Our target is a putative arylesterase from Megasphaera.

Here is its sequence: MKLLCLGDSLTYGFAVQPDQSWTALVSAKSLIHIDNEGQCGDTTTGMVYRLHQFDLSRYDAFFVMGGSNDILLDGDLENICRNIRNIVTTFKAQGKPVYLGIPPLTTMESAMYGWQNARDVEKHNDQLRQYRQWLLSYGKETGCHIIDFYEALFNAKRRTGRNLYADGVHPNAEGYAVLAREVLKVMGG

And here is the starting design, a 90-residue minibinder: LAEFAKALEGLSDKEVKNIKKAIKMIFRFAKNNGGSLEDVKAMLVLFLKGPLENADNLDEVIDELVEFYKKVAASDDDEEAFRELDKVRN

Structure prediction before any mutation:
């Protein structure tokens, strides 16, 4: 199966060795061949722009996850949802499976690295929670397969007590392994 | 940005493009949020230790990029400020 993964730094695999990203781990442990189109810093607007640069006929399935950078930059949630709807509609037109990723929350450590101001961490996390509810509803409405990284990291933290973030926004190596296991569970790899 | 260019030797064009995007991400967020030079350095160290794991000049690259950030932080035109970075291995 050839999978196009469209996203941002969470899809790119920021802050870990290349073979520790969730895309690399999925490819190593399955017959899924991933074209990783994660781009650090990308917003959903940027992702819509890049969408038109791909030959979508080459792929058997599609994954999209975005909106974290939009939210951290105080972007409008309605615009984020509109952009995701645009991308999913385009992928669905190919008549192939679409996987919709739900990004994780951030932690206060993100403020220590300058990803967001400390006073904004809870506000942005509330927006991420609202966005998650929209993604769940939208995925059900459109028949997308949900890959819930938000829940996967939350549950793994509760189960192990360990910090799964490198910098309060991006997973560390253990966190990316948790994400890879969620992808393999959903995709049947 | 001579040390940065040296550290990119042997990497594919796609890898180089992605590294530049990550540096721009780090600088944009740090500038937007009033991040210290220490914050920028920490983010660069965290990021570059993976993709540049085989470079023998990583400390020099980090110092060079922190100095470059000072120009970016002082600029009122981000596209102009990033021109020097864009030209590396262009």
């Amino acid at each position: 199966m050839k999978l196009l993964c469209l996203g941002d730094s969470l899809t790119y695999g920021f802050a870990v060795q290349p073979d520790q990203s969730w895309t690399a781990l999925v490819s190593a442990k399955s017959l899924i061949h991933i074209d990783n189109e994660g781009q650090c810093g990308d917003t959903t607007t940027g992702m819509v722009y890049r969408l038109h640069q791909f030959d979508l006929s080459r792929y058997d399935a599609f994954f999209v996850m975005g909106g974290s950078n939009d939210i951290l930059l105080d972007g409008d949630l309605e615009n984020i949802c509109r952009n995701i709807r645009n991308i999913v509609t385009t992928f669905k037109a190919q008549g192939k499976p679409v996987y919709l990723g739900i990004p994780p929350l951030t932690t206060m450590e993100s403020a220590m690295y300058g990803w967001q101001n400390a006073r904004d961490v809870e506000k942005h996390n509330d927006q991420l929670r609202q966005y998650r509810q929209w993604l769940l509803s939208y995925g059900k409405e459109t028949g997308c397969h949900i890959i819930d990284f938000y829940e996967a990291l939350f549950n793994a933290k509760r189960r192990t007590g360990r910090n799964l973030y490198a910098d309060g926004v991006h997973p560390n190596a253990e966190g990316y392994a948790v994400l890879a296991r969620e992808v393999l569970k959903v995709m049947g790899g | 940005l001579a040390e940065f260019a040296k550290a990119l030797e042997g990497l594919s064009d796609k890898e180089v493009k992605n590294i530049k995007k990550a540096i721009k991400m780090i600088f944009r967020f740090a500038k937007n949020n009033g991040g210290s030079l220490e914050d920028v350095k920490a983010m660069l160290v965290l990021f570059l230790k993976g993709p540049l794991e085989n470079a023998d000049n990583l400390d020099e690259v980090i110092d060079e990029l922190v100095e470059f950030y000072k120009k970016v932080a002082a600029s009122d035109d981000d596209e102009e400020a990033f021109r020097e970075l864009d030209k590396v291995r262009n």

The structures and outcomes I describe are all computed predictions, and none has been tested experimentally.

The first trial is N18D. In the starting design, our parent sequence for now, N18 sits on the binder's second helix and rests against the target's Y12. The N18D variant is predicted to bind far less tightly than the parent sequence. It has no reliable placement on the target, so there are no new contacts to explain the loss. Aspartate is about the size of asparagine, which makes the added charge a possible cause in this setting.

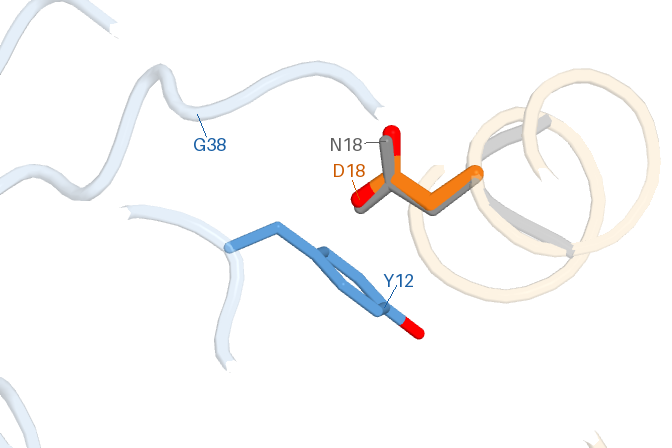
N18D is laid onto the earlier design's pose, with the old side chain gray, the new one orange and target residues Y12 and G38 blue. These views use one predicted model apiece and draw its polar contacts as dashes; the discussion ignores those that don't recur across predictions.

Further along that helix comes F29W. The binder's F29 lies against the target's N69, L72, L73 and W115, a mostly hydrophobic patch. The prediction is that F29W weakens binding severely. No convincing complex emerges, and I suspect that tryptophan's double ring is too bulky for the space.

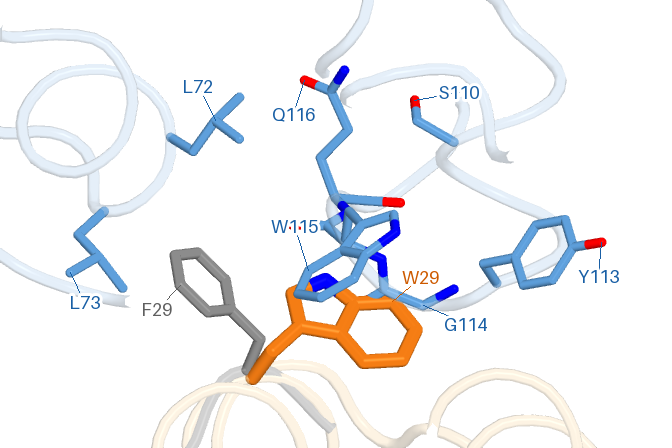
F29W is overlaid on the earlier pose, near target residues L72, L73, Y113 and W115.

F29Y keeps the ring that meets this patch and adds a hydroxyl. Given F29Y, the variant is expected to fall far short of the parent sequence in binding. Its position on the target is uncertain too. A buried hydroxyl needs both room and a hydrogen-bond partner, and it may lack one or the other here.

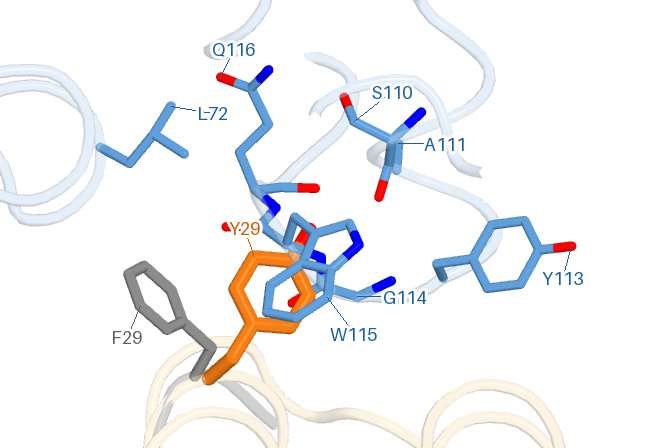
F29Y is overlaid on the earlier pose, near target residues L72, S110, G114 and W115.

Now we move to the binder's third helix for A42R, where the small alanine touches the target's Y113. This variant is predicted to bind much less tightly than the parent sequence. I have no trustworthy structure for it, but a long, charged arginine plausibly does not fit where the helix comes close to the tyrosine.

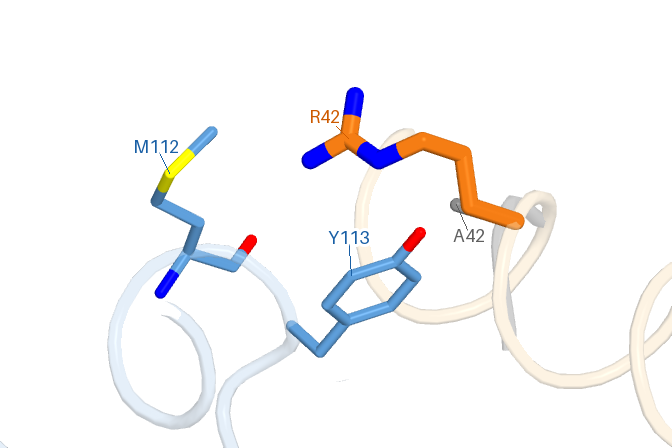
A42R is placed on the earlier pose beside target residues M112 and Y113.

With F29I, we return to the binder ring that touches the target's N69, L72, L73 and W115. The computed effect is a large weakening of binding. The bound arrangement is unresolved. Isoleucine is hydrophobic, but it is shorter than phenylalanine and branches next to the backbone, so shape and reach probably matter too.

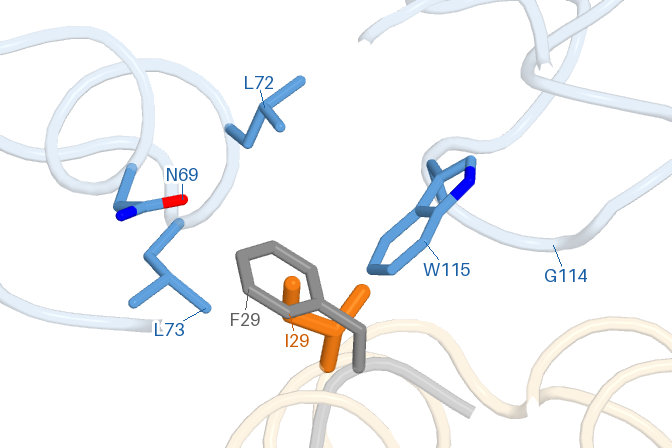
F29I is shown with target residues N69, L72, L73, G114 and W115.

Still working from the starting design, we come to D39Q. D39, on the binder's third helix, only grazes the target's M112 and Y113. With this mutation, the variant is expected to surpass the parent sequence in binding by a wide margin. Q39 hydrogen-bonds to the target backbone at A111 and M112 and lies against Y113. Elsewhere, the binder's N32 now meets target L73, and its L46 meets target Y113. Glutamine reaches further than aspartate and can donate hydrogen bonds to backbone carbonyls, which likely explains the gain. This variant becomes the parent sequence.

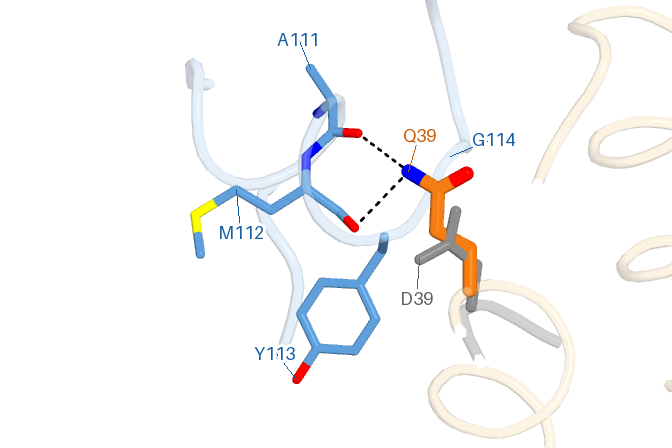
D39Q is shown with target residues A111, M112, Y113 and G114.

Next is N18L, which replaces the binder's amide beside target Y12 with a hydrocarbon of similar size. The N18L variant is predicted to hold the target far less tightly than the new parent sequence. It cannot be placed with any certainty. Leucine might seem a natural partner for tyrosine, but this spot may prefer a small polar group.

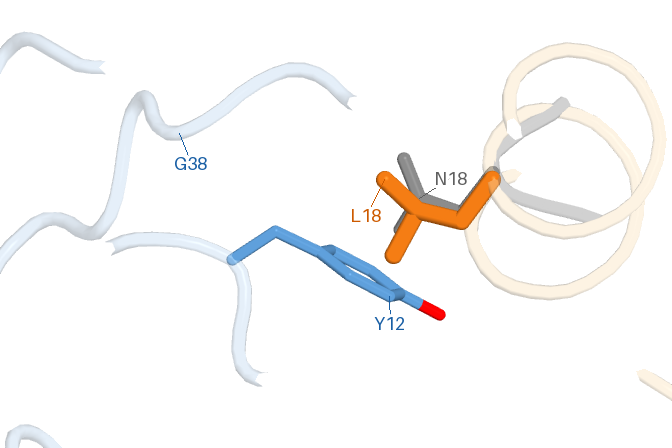
N18L is overlaid on the earlier pose, next to target residues Y12 and G38.

L46N makes the opposite exchange on the third helix, where the binder's leucine touches the target's A15, Y113 and D167. The prediction is that L46N sharply weakens binding. There is no dependable complex to inspect. My inference is that leucine covers nonpolar surface here, and that an amide would give up its water for little in return.

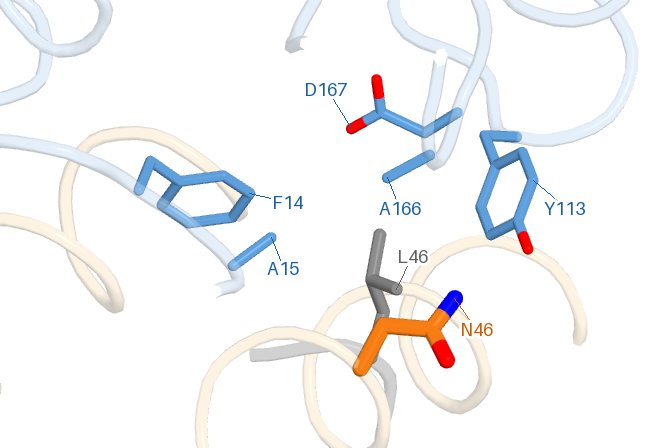
L46N is placed on the earlier pose among target residues F14, A15, Y113, A166 and D167.

Consider M25Y, in the binder's second helix. M25 nestles among the target's S9, F14, C40, G41 and W115. Given M25Y, binding is expected to fall far below that of the parent sequence. Yet the tyrosine hydrogen-bonds to the target's S9, N69 and H170, and still touches C40, G41 and W115. It no longer touches F14, and while binder Q39 picks up target M112, binder N32 loses target L73. Perhaps fitting a rigid ring and burying its hydroxyl cost more than those bonds repay. New hydrogen bonds do not guarantee a better design.

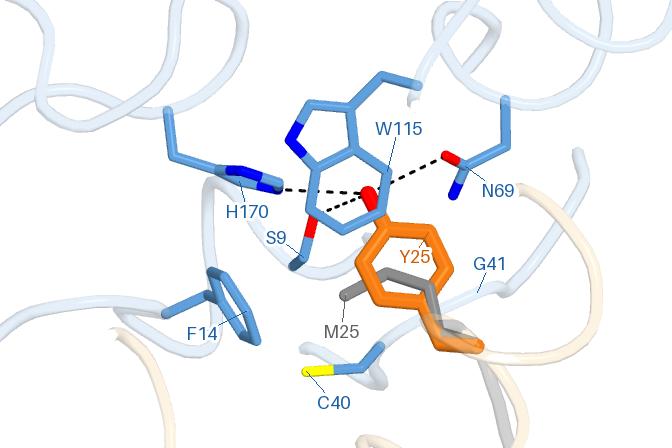
M25Y is shown with target residues S9, F14, C40, G41, N69, W115 and H170.

F47M changes a ring on the binder's third helix that leans on the target's F14. This variant is predicted to bind about as tightly as the parent sequence. Methionine keeps the F14 contact, binder E53 gains a hydrogen bond to target Q17, and binder L46 loses touch with target Y113. The aromatic ring appears dispensable, but the mutation is not carried forward.

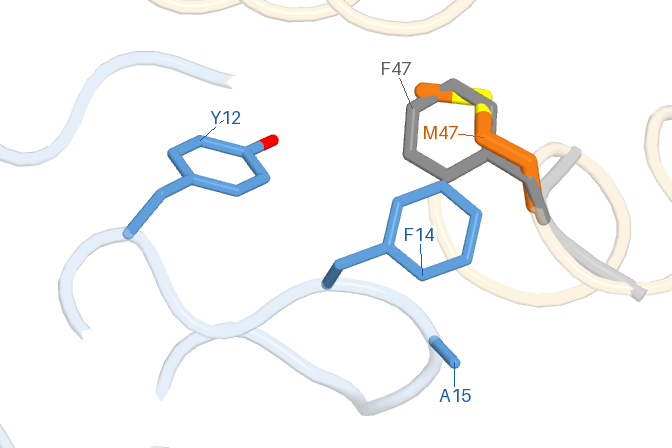
F47M is shown beside target residues Y12, F14 and A15.

Now take F29L, again at the binder phenylalanine that spans the target's N69, L72, L73 and W115. Modelled binding weakens greatly. Leucine holds on to L73 and W115 but misses N69 and L72. Its neighbours also shift: binder A22 and I26 lose target F14, and binder N32 loses target L73. New contacts from the binder's I26, N33 and Q39 to the target's W115, N117 and M112, respectively, apparently do not compensate. Leucine is probably too short to span the patch.

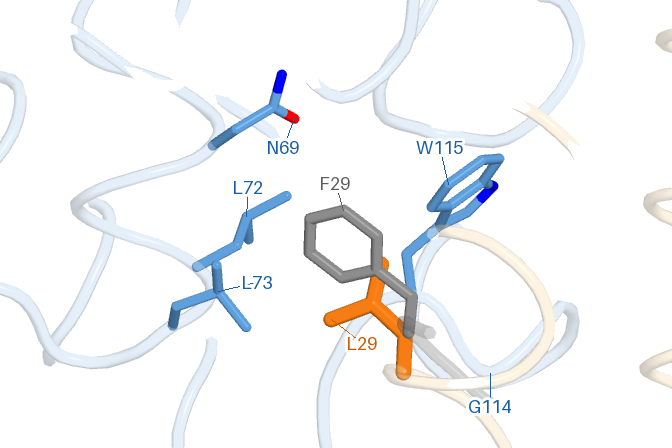
F29L is shown among target residues N69, L72, L73, G114 and W115.

L46E puts a carboxylate where the binder's leucine meets the target's A15, Y113 and D167. With L46E, the variant is expected to trail far behind the parent sequence in binding. No clear bound position emerges. As with asparagine, the loss of a hydrophobic side chain is a likely cause, and repulsion from the target's D167 could add to it.

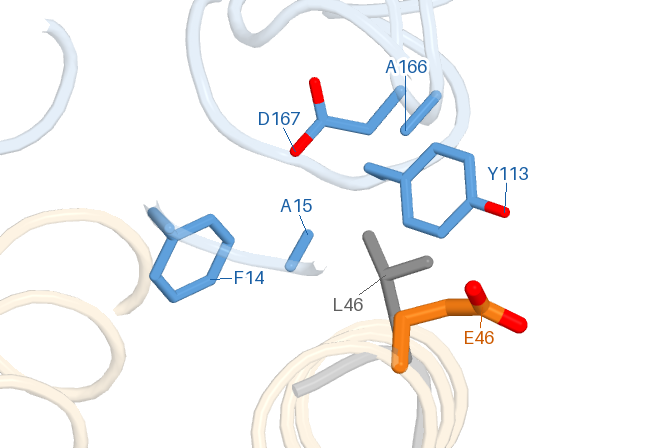
L46E is overlaid on the earlier pose, near target residues F14, A15, Y113, A166 and D167.

Back on the second helix we have N32K. In the parent sequence, N32 rests against the target's L73. The N32K variant is predicted to bind more tightly. Lysine preserves that contact and adds a salt bridge to the target's D74. It seems to suit both neighbours, offering a hydrocarbon stem to the leucine and a positive tip to the aspartate. N32K joins D39Q in the parent sequence.

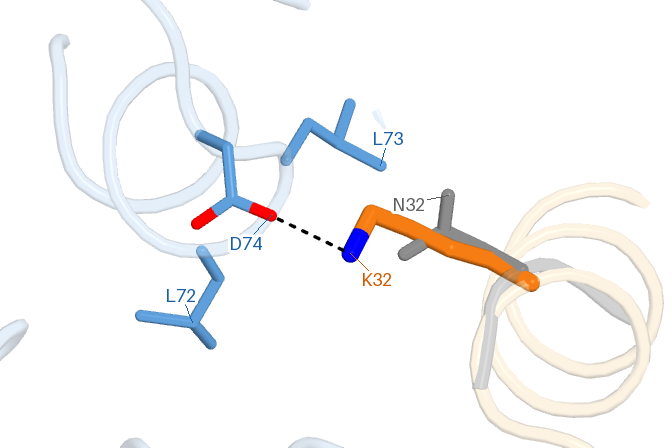
N32K is shown with target residues L72, L73 and D74.

F47A cuts the binder ring that touches target F14 down to a methyl group. The prediction is that F47A strengthens binding. Alanine still reaches F14, binder L46 now reaches it too, and binder K14 gains a hydrogen bond to the target backbone at N36. A much smaller side chain may let the helices settle against the target in a way that neither phenylalanine nor methionine allows. We carry F47A forward.

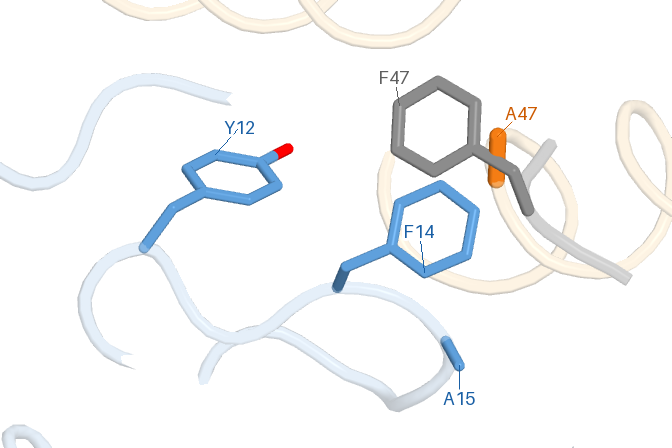
F47A is shown beside target residues Y12, F14 and A15.

F29M puts a flexible, unbranched chain in place of the binder ring that contacts target N69, L72, L73 and W115. Given F29M, the variant is expected to roughly equal the parent sequence in binding. Methionine loses N69 but retains L73, W115 and, unlike leucine, L72. Its length and flexibility may let it stand in for the ring, although the other substitutions here were made in earlier parent sequences, so the comparison is imperfect. F29 stays.

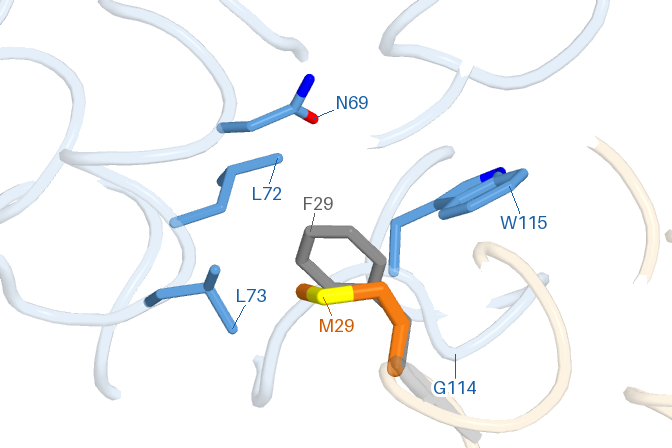
F29M is shown among target residues N69, L72, L73, G114 and W115.

E53D shortens an acidic side chain in a binder loop, where E53 only brushes the target's Q17. This variant is predicted to bind about as tightly as the parent sequence. Aspartate does settle against Q17, but a small contact with no change in charge probably counts for little. The parent sequence is unchanged.

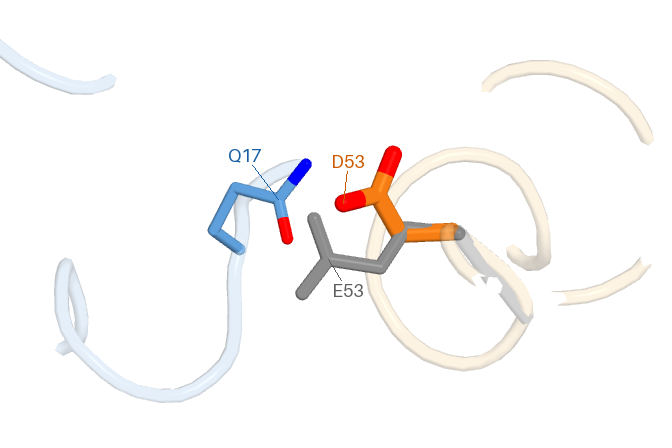
E53D is shown next to target residue Q17.

Now N18D comes up again, this time alongside D39Q, N32K and F47A. The binder's N18 still rests against target Y12. Here the mutation leaves computed binding essentially unchanged, and it is not kept. D18 maintains the Y12 contact, though binder K14 loses its salt bridge to target E37. Recall how costly this mutation is in the starting design. The contacts do not explain the difference, but an interface with more support elsewhere may absorb the change.

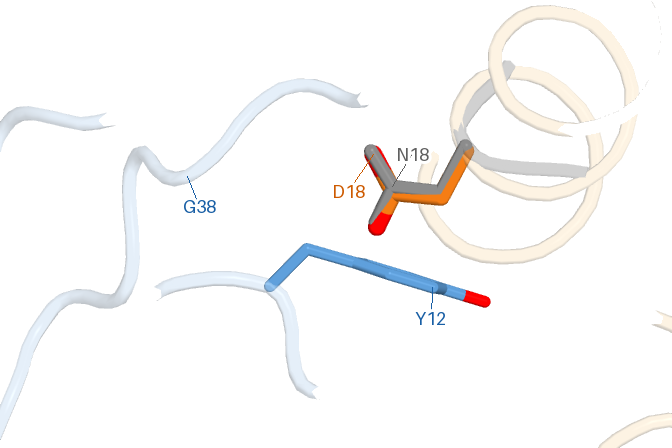
N18D is shown with target residues Y12 and G38.

The best design of the series therefore carries N32K, D39Q and F47A. It is predicted to bind far better than the starting design, and its interface is modelled with confidence.

Here is its sequence: LAEFAKALEGLSDKEVKNIKKAIKMIFRFAKKNGGSLEQVKAMLVLALKGPLENADNLDEVIDELVEFYKKVAASDDDEEAFRELDKVRN

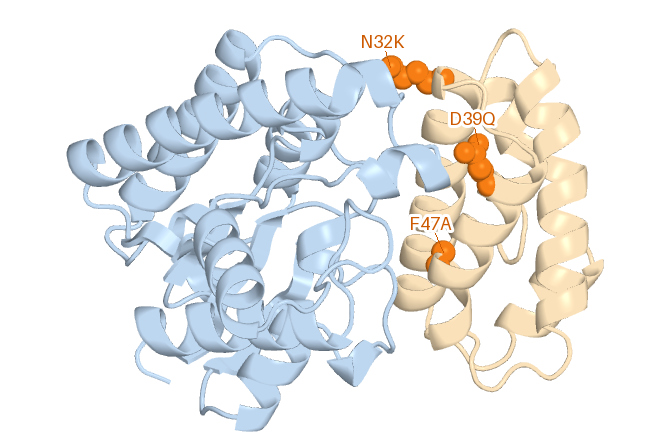
The whole final complex is shown with the target pale blue, the binder pale orange and the side chains that differ from the start as orange spheres.

So what does this target want from a binder? The predictions favor a hydrophobic centre with closely fitted shapes. On the binder's second helix, A22, M25 and I26 cover target F14, and M25 extends to S9, C40, G41 and W115, where flexible methionine does much better than tyrosine. Binder position 29 needs to span the target's L72, L73 and W115, as phenylalanine and methionine do. On the third helix, A42, M43 and L46 gather around target Y113, with small alanine favored over arginine at 42 and nonpolar leucine favored at 46. At 47, alanine is preferred to a large ring.

Around that centre, the predictions favor polar side chains long enough to reach a partner. The largest gain comes from glutamine at binder position 39, which bonds to the target backbone at M112. Lysines at 32 and 14 pair with the target's D74 and E37, and binder N33 bonds to the target backbone at G114 and W115. Asparagine is the safest choice at 18, where leucine fares badly and aspartate depends on the rest of the sequence. The predictions argue against tryptophan, tyrosine, isoleucine or leucine at 29, against polar or acidic residues at 46, and against trading the fit of M25 for extra hydrogen bonds.